The target is valyl-tRNA synthetase from Alphaproteobacteria.

Target sequence: MDVTPLIPEGRQVVESYGGSRFRVTGTIYESSILVFPDRTLAWPVTTFEQIDAESLAAFHAEGMPPVDILLIGCGRQMRFIPADLRAALRAHGIVIDAMDTGAACRTYNVLMSEDRRVAAALIAVE

Starting minibinder sequence: NLEEKIKELEKLILMYYQRFAFYKKVIKAKPKSSKAFLELVKEQMEEAERAIEEKEEEIKKLQ

A model of the two together, with the target as the first chain:
Amino acid sequence: MDVTPLIPEGRQVVESYGGSRFRVTGTIYESSILVFPDRTLAWPVTTFEQIDAESLAAFHAEGMPPVDILLIGCGRQMRFIPADLRAALRAHGIVIDAMDTGAACRTYNVLMSEDRRVAAALIAVE
Amino acid sequence: NLEEKIKELEKLILMYYQRFAFYKKVIKAKPKSSKAFLELVKEQMEEAERAIEEKEEEIKKLQ
Repeated sequence: MDVTPLIPEGRQVVESYGGSRFRVTGTIYESSILVFPDRTLAWPVTTFEQIDAESLAAFHAEGMPPVDILLIGCGRQMRFIPADLRAALRAHGIVIDAMDTGAACRTYNVLMSEDRRVAAALIAVE
Repeated sequence: NLEEKIKELEKLILMYYQRFAFYKKVIKAKPKSSKAFLELVKEQMEEAERAIEEKEEEIKKLQ
């Protein structure tokens, strides 16, 4: 697929995390976030246990950028992603990897720099 | 209980194996990957290998 940069001034890069905050392309978020190549959304999820198919539905919603790769930042440590949740996202062509939030931020930035169709769901950490 | 602890360790081991499959797919989807990406993948796969060994040993001690 031809995936040229489509939003020249709005490209999302996770610049920092910690203190229950993220800085994404100059904007501060004081919550967990969903990061897309062209926008970032506040995410009302505060703990890993709250993650489910509904809380991740934005990654395949109408009007959102297409996503092939979803990184889940689980907080301080990697957590188990149930098979039914993996299957729910796979049904929309989305493959998941889960890791601690810091690793997810770094991985997202690297994949984004390679012009991949990548997004991230990131639980805030202190 | 002991059975639940072992099942949790087995779930985590499964996720580390799924990470290998994940990066294999990501690399295949775009044949040329940056050095920064390949270095990140190497670090994460080495971490997964260590974590698998550690958790397998932990399971042995519980049995």

Nothing here is measured: all structures and outcomes are computed predictions.

The first mutant carries A36E, in the binder's second helix, where Ala36 only grazes the target's Val110. The predicted effect is neutral. Glu36 rests more fully against Val110, but a charged side chain probably gains little from a nonpolar partner.

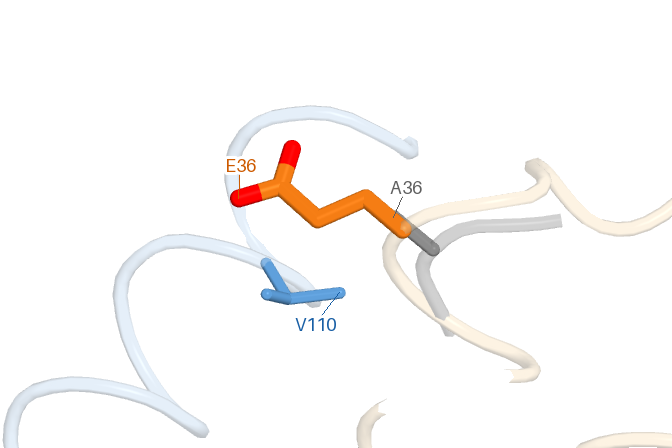
A36E beside the target's Val110, with the old side chain in gray, the new one in orange and target residues in blue. In every panel, a dashed line is a polar contact in that particular model; only those that persist from model to model count as bonds in the text.

The next mutant combines Y23F, V26L and F37L. Tyr23 brushes the target's Asp97 and Thr107, Val26 meets its Ile69 and Arg116, and Phe37 covers its Val110, Leu111 and Glu114. The prediction puts this mutant level with the start. Phe23 settles on target Thr107 and Leu26 reaches target Leu111, which Leu37 gives up, so gains and losses may cancel.

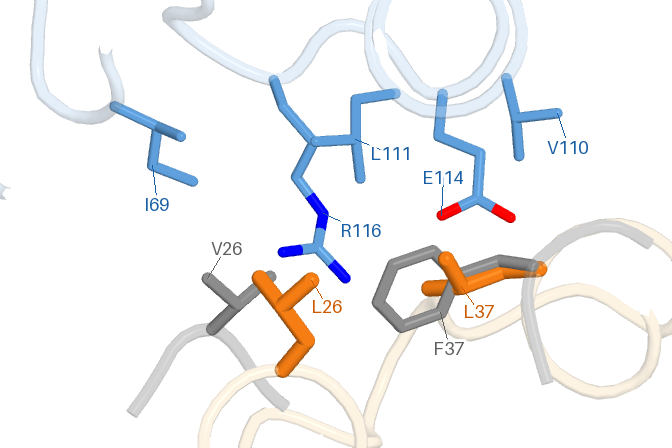
F37L and V26L with target residues Ile69, Val110, Leu111, Glu114 and Arg116.

K11R, F22M and A36S come together. Lys11 lies on the target's Phe80, Phe22 on its Ile69, Val95, Ile96 and Asp97, and Ala36 near its Val110. The mutant comes out behind in the prediction. It has no reliable placement on the target; losing the broad Phe22 ring is a plausible cause, though no replacement is isolated.

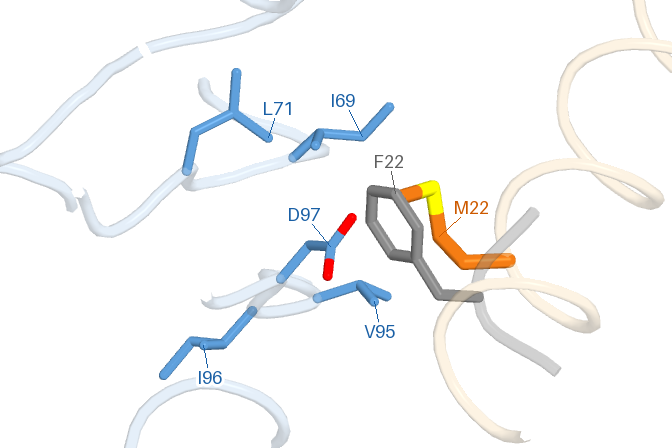
F22M among target residues Ile69, Leu71, Val95, Ile96 and Asp97.

Q44M replaces a glutamine that hydrogen-bonds to the target's Thr107. The prediction is essentially unchanged. Met44 only skims Thr107, while binder Tyr23 gains a hydrogen bond to target Asp97 and binder Lys30 a salt bridge to target Glu114, perhaps compensating.

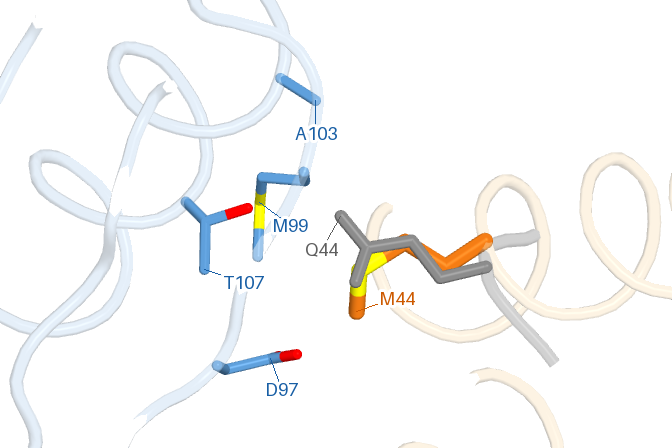
Q44M near target residues Asp97, Met99, Ala103 and Thr107.

Now consider R19H, Y23F and L40I. Arg19 forms a salt bridge with the target's Asp97 and a hydrogen bond to its Ala98 backbone, Tyr23 brushes its Asp97 and Thr107, and Leu40 sits on its Thr107 and Val110. The predicted effect is strongly positive, and this becomes the best design so far. His19 hydrogen-bonds to target Asp97 and nestles against Met78 and Met99, Phe23 lightly touches target Asp97 and Met99, and Ile40 adds target Arg106 to the leucine's contacts. A compact polar ring may suit an acid flanked by methionines, but this mutant alone cannot apportion the credit.

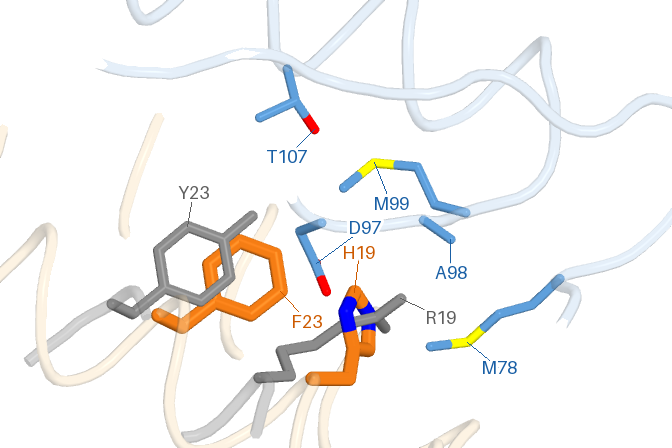
R19H and Y23F with target residues Met78, Asp97, Ala98, Met99 and Thr107.

I40L reverses one of those replacements, at a position touching the target's Arg106, Thr107 and Val110. This mutant falls far behind in the prediction. Leu40 keeps the first two contacts, but both it and binder Ala36 lose Val110. Isoleucine therefore matters in this design, probably because branching next to the backbone fits the target helix better.

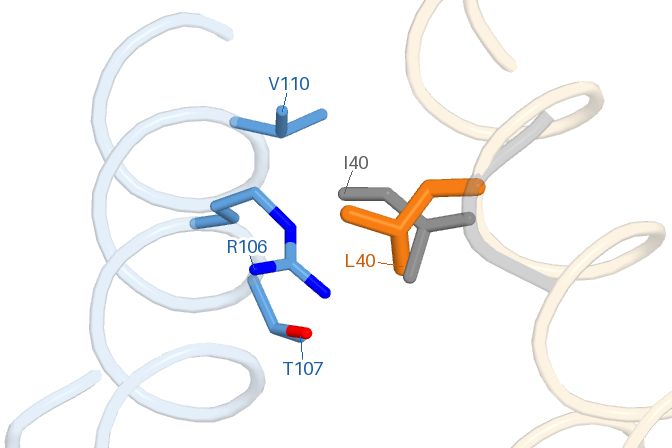
I40L against target residues Arg106, Thr107 and Val110.

Another mutant joins Q18Y, K30R and F37N. Gln18 hydrogen-bonds to the target's Arg86, Lys30 pairs with its Glu114 and leans on its Arg116, and Phe37 covers its Val110 and Leu111. It comes out about even in the prediction and is not kept. Tyr18 lies against target Arg86, Arg30 keeps the salt bridge, and Asn37 scarcely reaches target Val110. Closer packing of binder Phe23 on target Met99 and Thr107 may offset the losses.

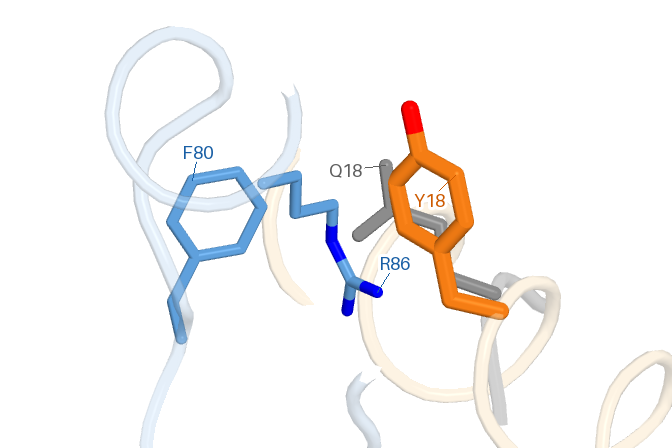
Q18Y beside target residues Phe80 and Arg86.

E39D shortens a second-helix side chain with no lasting target contact. The predicted effect is negligible. Asp39 also stays clear of the target and keeps the same charge, which likely explains the indifference.

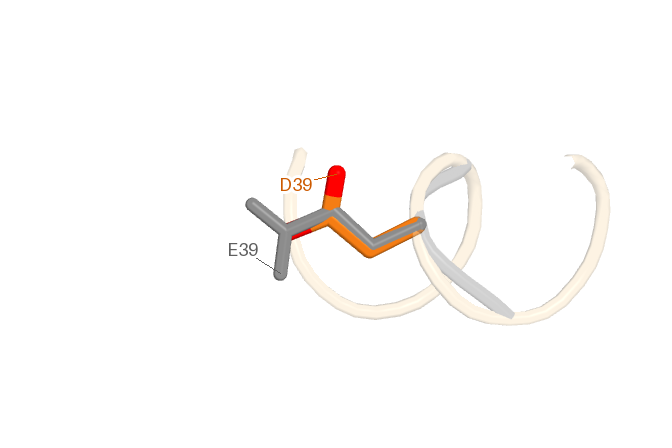
E39D, with no target residue close enough to be drawn.

F22S, S34N and A36D alter a ring lying across the target's Ile69, Leu71, Val95, Ile96 and Asp97, a loop serine hydrogen-bonded to its Glu114, and an alanine on its Val110. The predicted effect is strongly negative. The binder's position becomes uncertain. Serine can hardly cover the nonpolar patch that Phe22 does, although the other replacements may contribute.

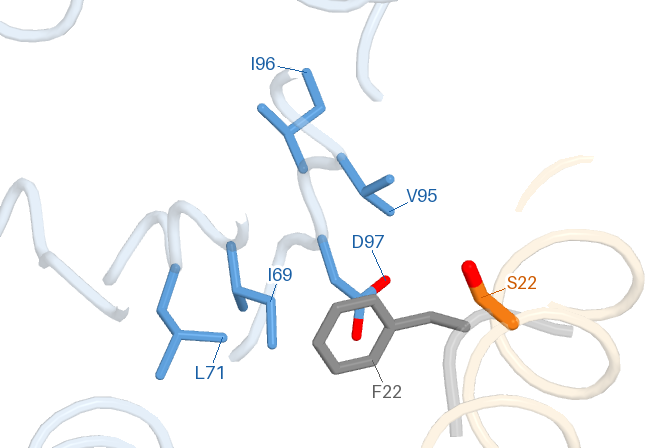
F22S laid onto the earlier design's pose, with target residues Ile69, Leu71, Val95, Ile96 and Asp97.

Next come Q18E, H19R and I40L. Gln18 bonds to the target's Arg86, His19 engages its Met78, Asp97 and Met99, and Ile40 meets its Arg106, Thr107 and Val110. In the prediction the mutant comes out far behind. No dependable arrangement of the complex emerges. Since I40L is costly alone, the roles of the other two replacements remain unclear.

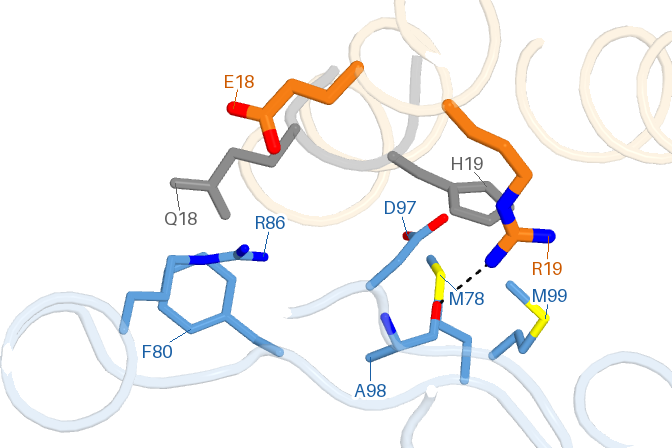
H19R and Q18E with target residues Met78, Phe80, Arg86, Asp97, Ala98 and Met99.

V26L, now on its own, enlarges a first-helix residue that touches the target's Ile69. The mutant comes out ahead in the prediction and becomes the best design so far. Leu26 spans target Ile69 and Leu111, and binder Phe23 settles onto target Met99 and Thr107. The longer side chain seems to fill nonpolar space between a target strand and helix. Its earlier neutral showing may reflect the accompanying F37L or the different background.

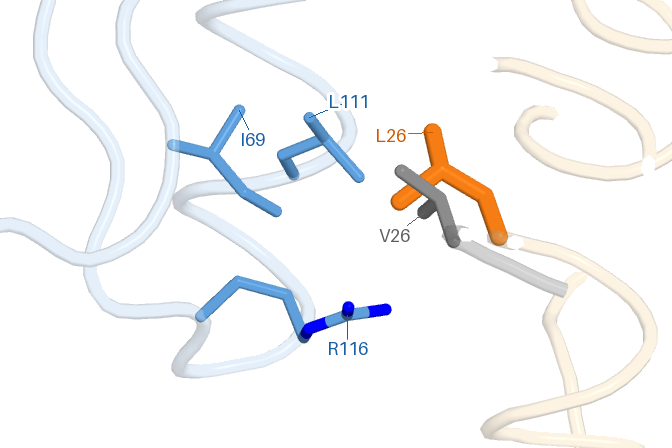
V26L with target residues Ile69, Leu111 and Arg116.

F23S, K30N and Q44F follow. Phe23 rests on the target's Met99 and Thr107, Lys30 holds its Glu114 through side chain and backbone, and Gln44 just reaches its Ala103 and Arg106. The predicted effect is large and negative. The mutant cannot be placed with confidence, possibly because a ring and a salt bridge disappear together, but the replacements cannot be judged separately.

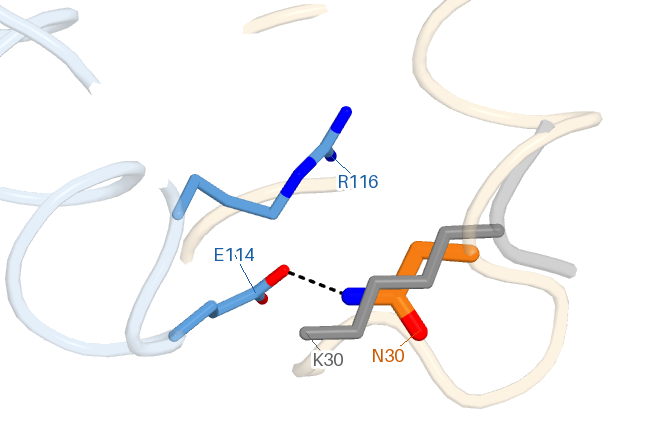
K30N near target residues Glu114 and Arg116.

A29T changes a first-helix alanine that makes no consistent target contact. The mutant ties with the best design so far in the prediction. Thr29 gains a hydrogen bond to target Arg116, but competition with water, or binder Lys25 approaching the like-charged target Arg90, may cancel any benefit.

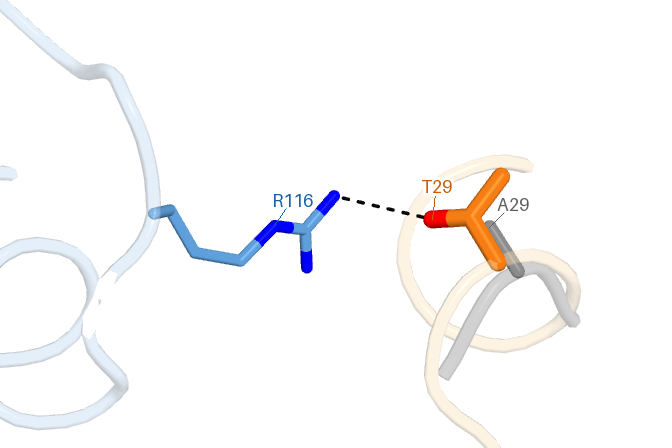
A29T beside the target's Arg116.

A36E returns in the current background, where Ala36 again grazes the target's Val110. The prediction hardly moves. Glu36 makes only the same glancing contact, suggesting a position at the rim of the interface.

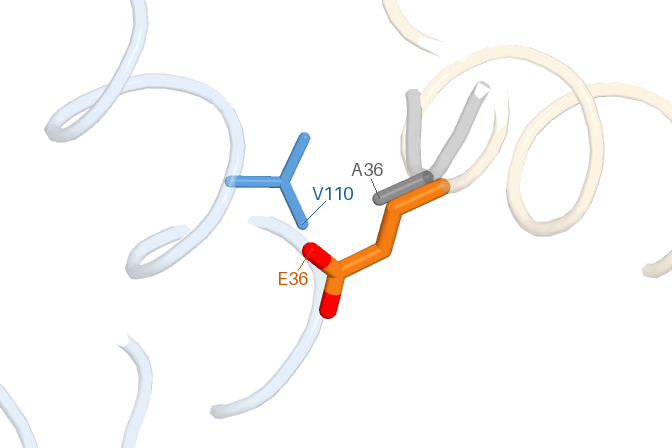
A36E beside the target's Val110.

H19V replaces the histidine that touches the target's Met78 and Met99 and hydrogen-bonds to its Asp97 and Ala98 backbone. This mutant lands far behind in the prediction. It has no trustworthy bound position. Valine is shorter and its side chain cannot hydrogen-bond, so this site probably needs reach and a donor.

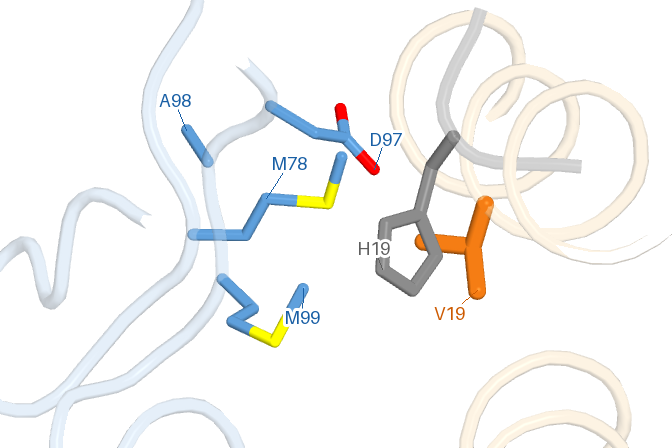
H19V among target residues Met78, Asp97, Ala98 and Met99.

L14G, L26A and F37I act on side chains that meet, respectively, the target's Phe80, its Ile69 and Leu111, and its Val110, Leu111 and Glu114. The predicted effect is negative. Gly14 loses contact, Ala26 offers only a backbone hydrogen bond to target Arg116, and Ile37 retains only target Val110. Reduced nonpolar coverage is a likely reason, and glycine may also loosen the helix.

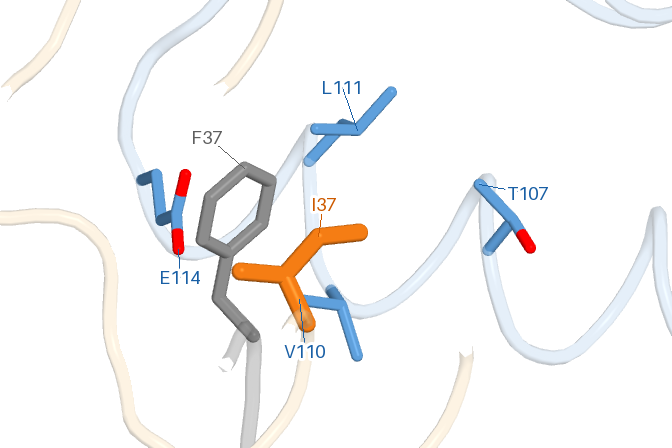
F37I with target residues Thr107, Val110, Leu111 and Glu114.

S33L replaces a loop serine in faint contact with the target's Glu114. The mutant comes out behind in the prediction. Leu33 finds no stable partner, and Glu114 loses backbone hydrogen bonds involving binder Lys30 and Ser34, along with its packing against binder Phe37. Serine may support the loop shape that these neighbors need.

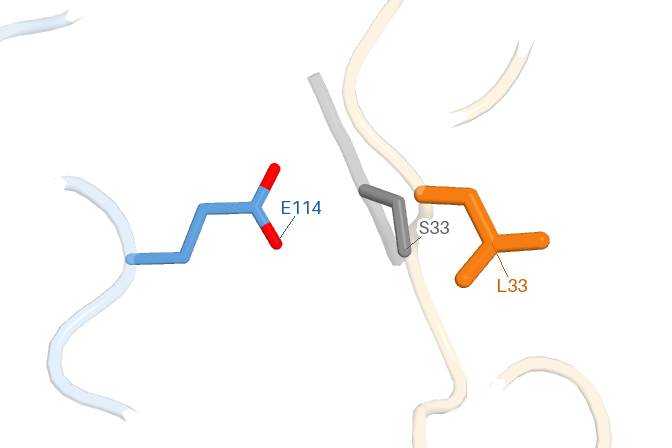
S33L near the target's Glu114.

The best design overall carries R19H, Y23F, V26L and L40I. It comes out far ahead of the start in the prediction, with a confidently modelled interface.

Final sequence: NLEEKIKELEKLILMYYQHFAFFKKLIKAKPKSSKAFLEIVKEQMEEAERAIEEKEEEIKKLQ

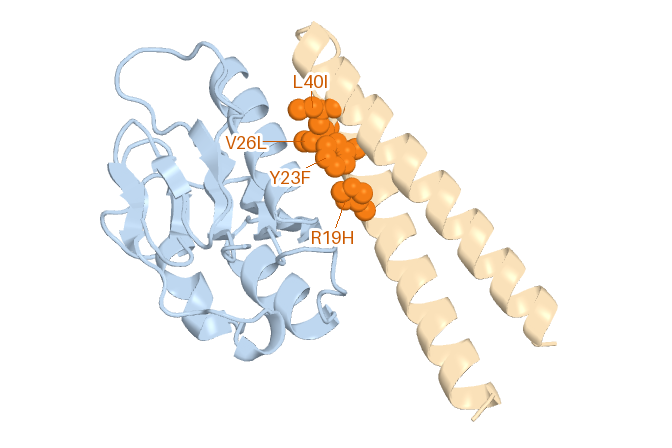
The final complex, with the target in pale blue, the binder in pale orange and side chains that differ from the start as orange spheres.

Against this target, the predictions favor broad nonpolar coverage with a few well-placed polar groups. On the binder's first helix, they favor histidine at position 19, bonding to target Asp97 and Ala98 between Met78 and Met99, and leucine at 26, bridging target Ile69 and Leu111. The rings of binder Phe22, over the target's strands, and Phe23, on its Met99 and Thr107, appear worth keeping, although neither is changed alone. Binder Lys11, Leu14, Met15 and Tyr16 cover the target loop from Met78 to Phe80.

In the binder's loop, the predictions favor serine over leucine at 33, with Lys30 and Ser34 holding target Glu114. On the second helix, they favor isoleucine at 40, against target Arg106 and Thr107. Binder Phe37 covers target Val110 and Leu111, though some combinations tolerate its loss.

The predictions argue against valine at 19, leucine at 33 or 40, and combinations that shrink the nonpolar side chains at 14, 22, 23 or 26. The single replacements tried at binder positions 29, 36, 39 and 44 bring no predicted gain.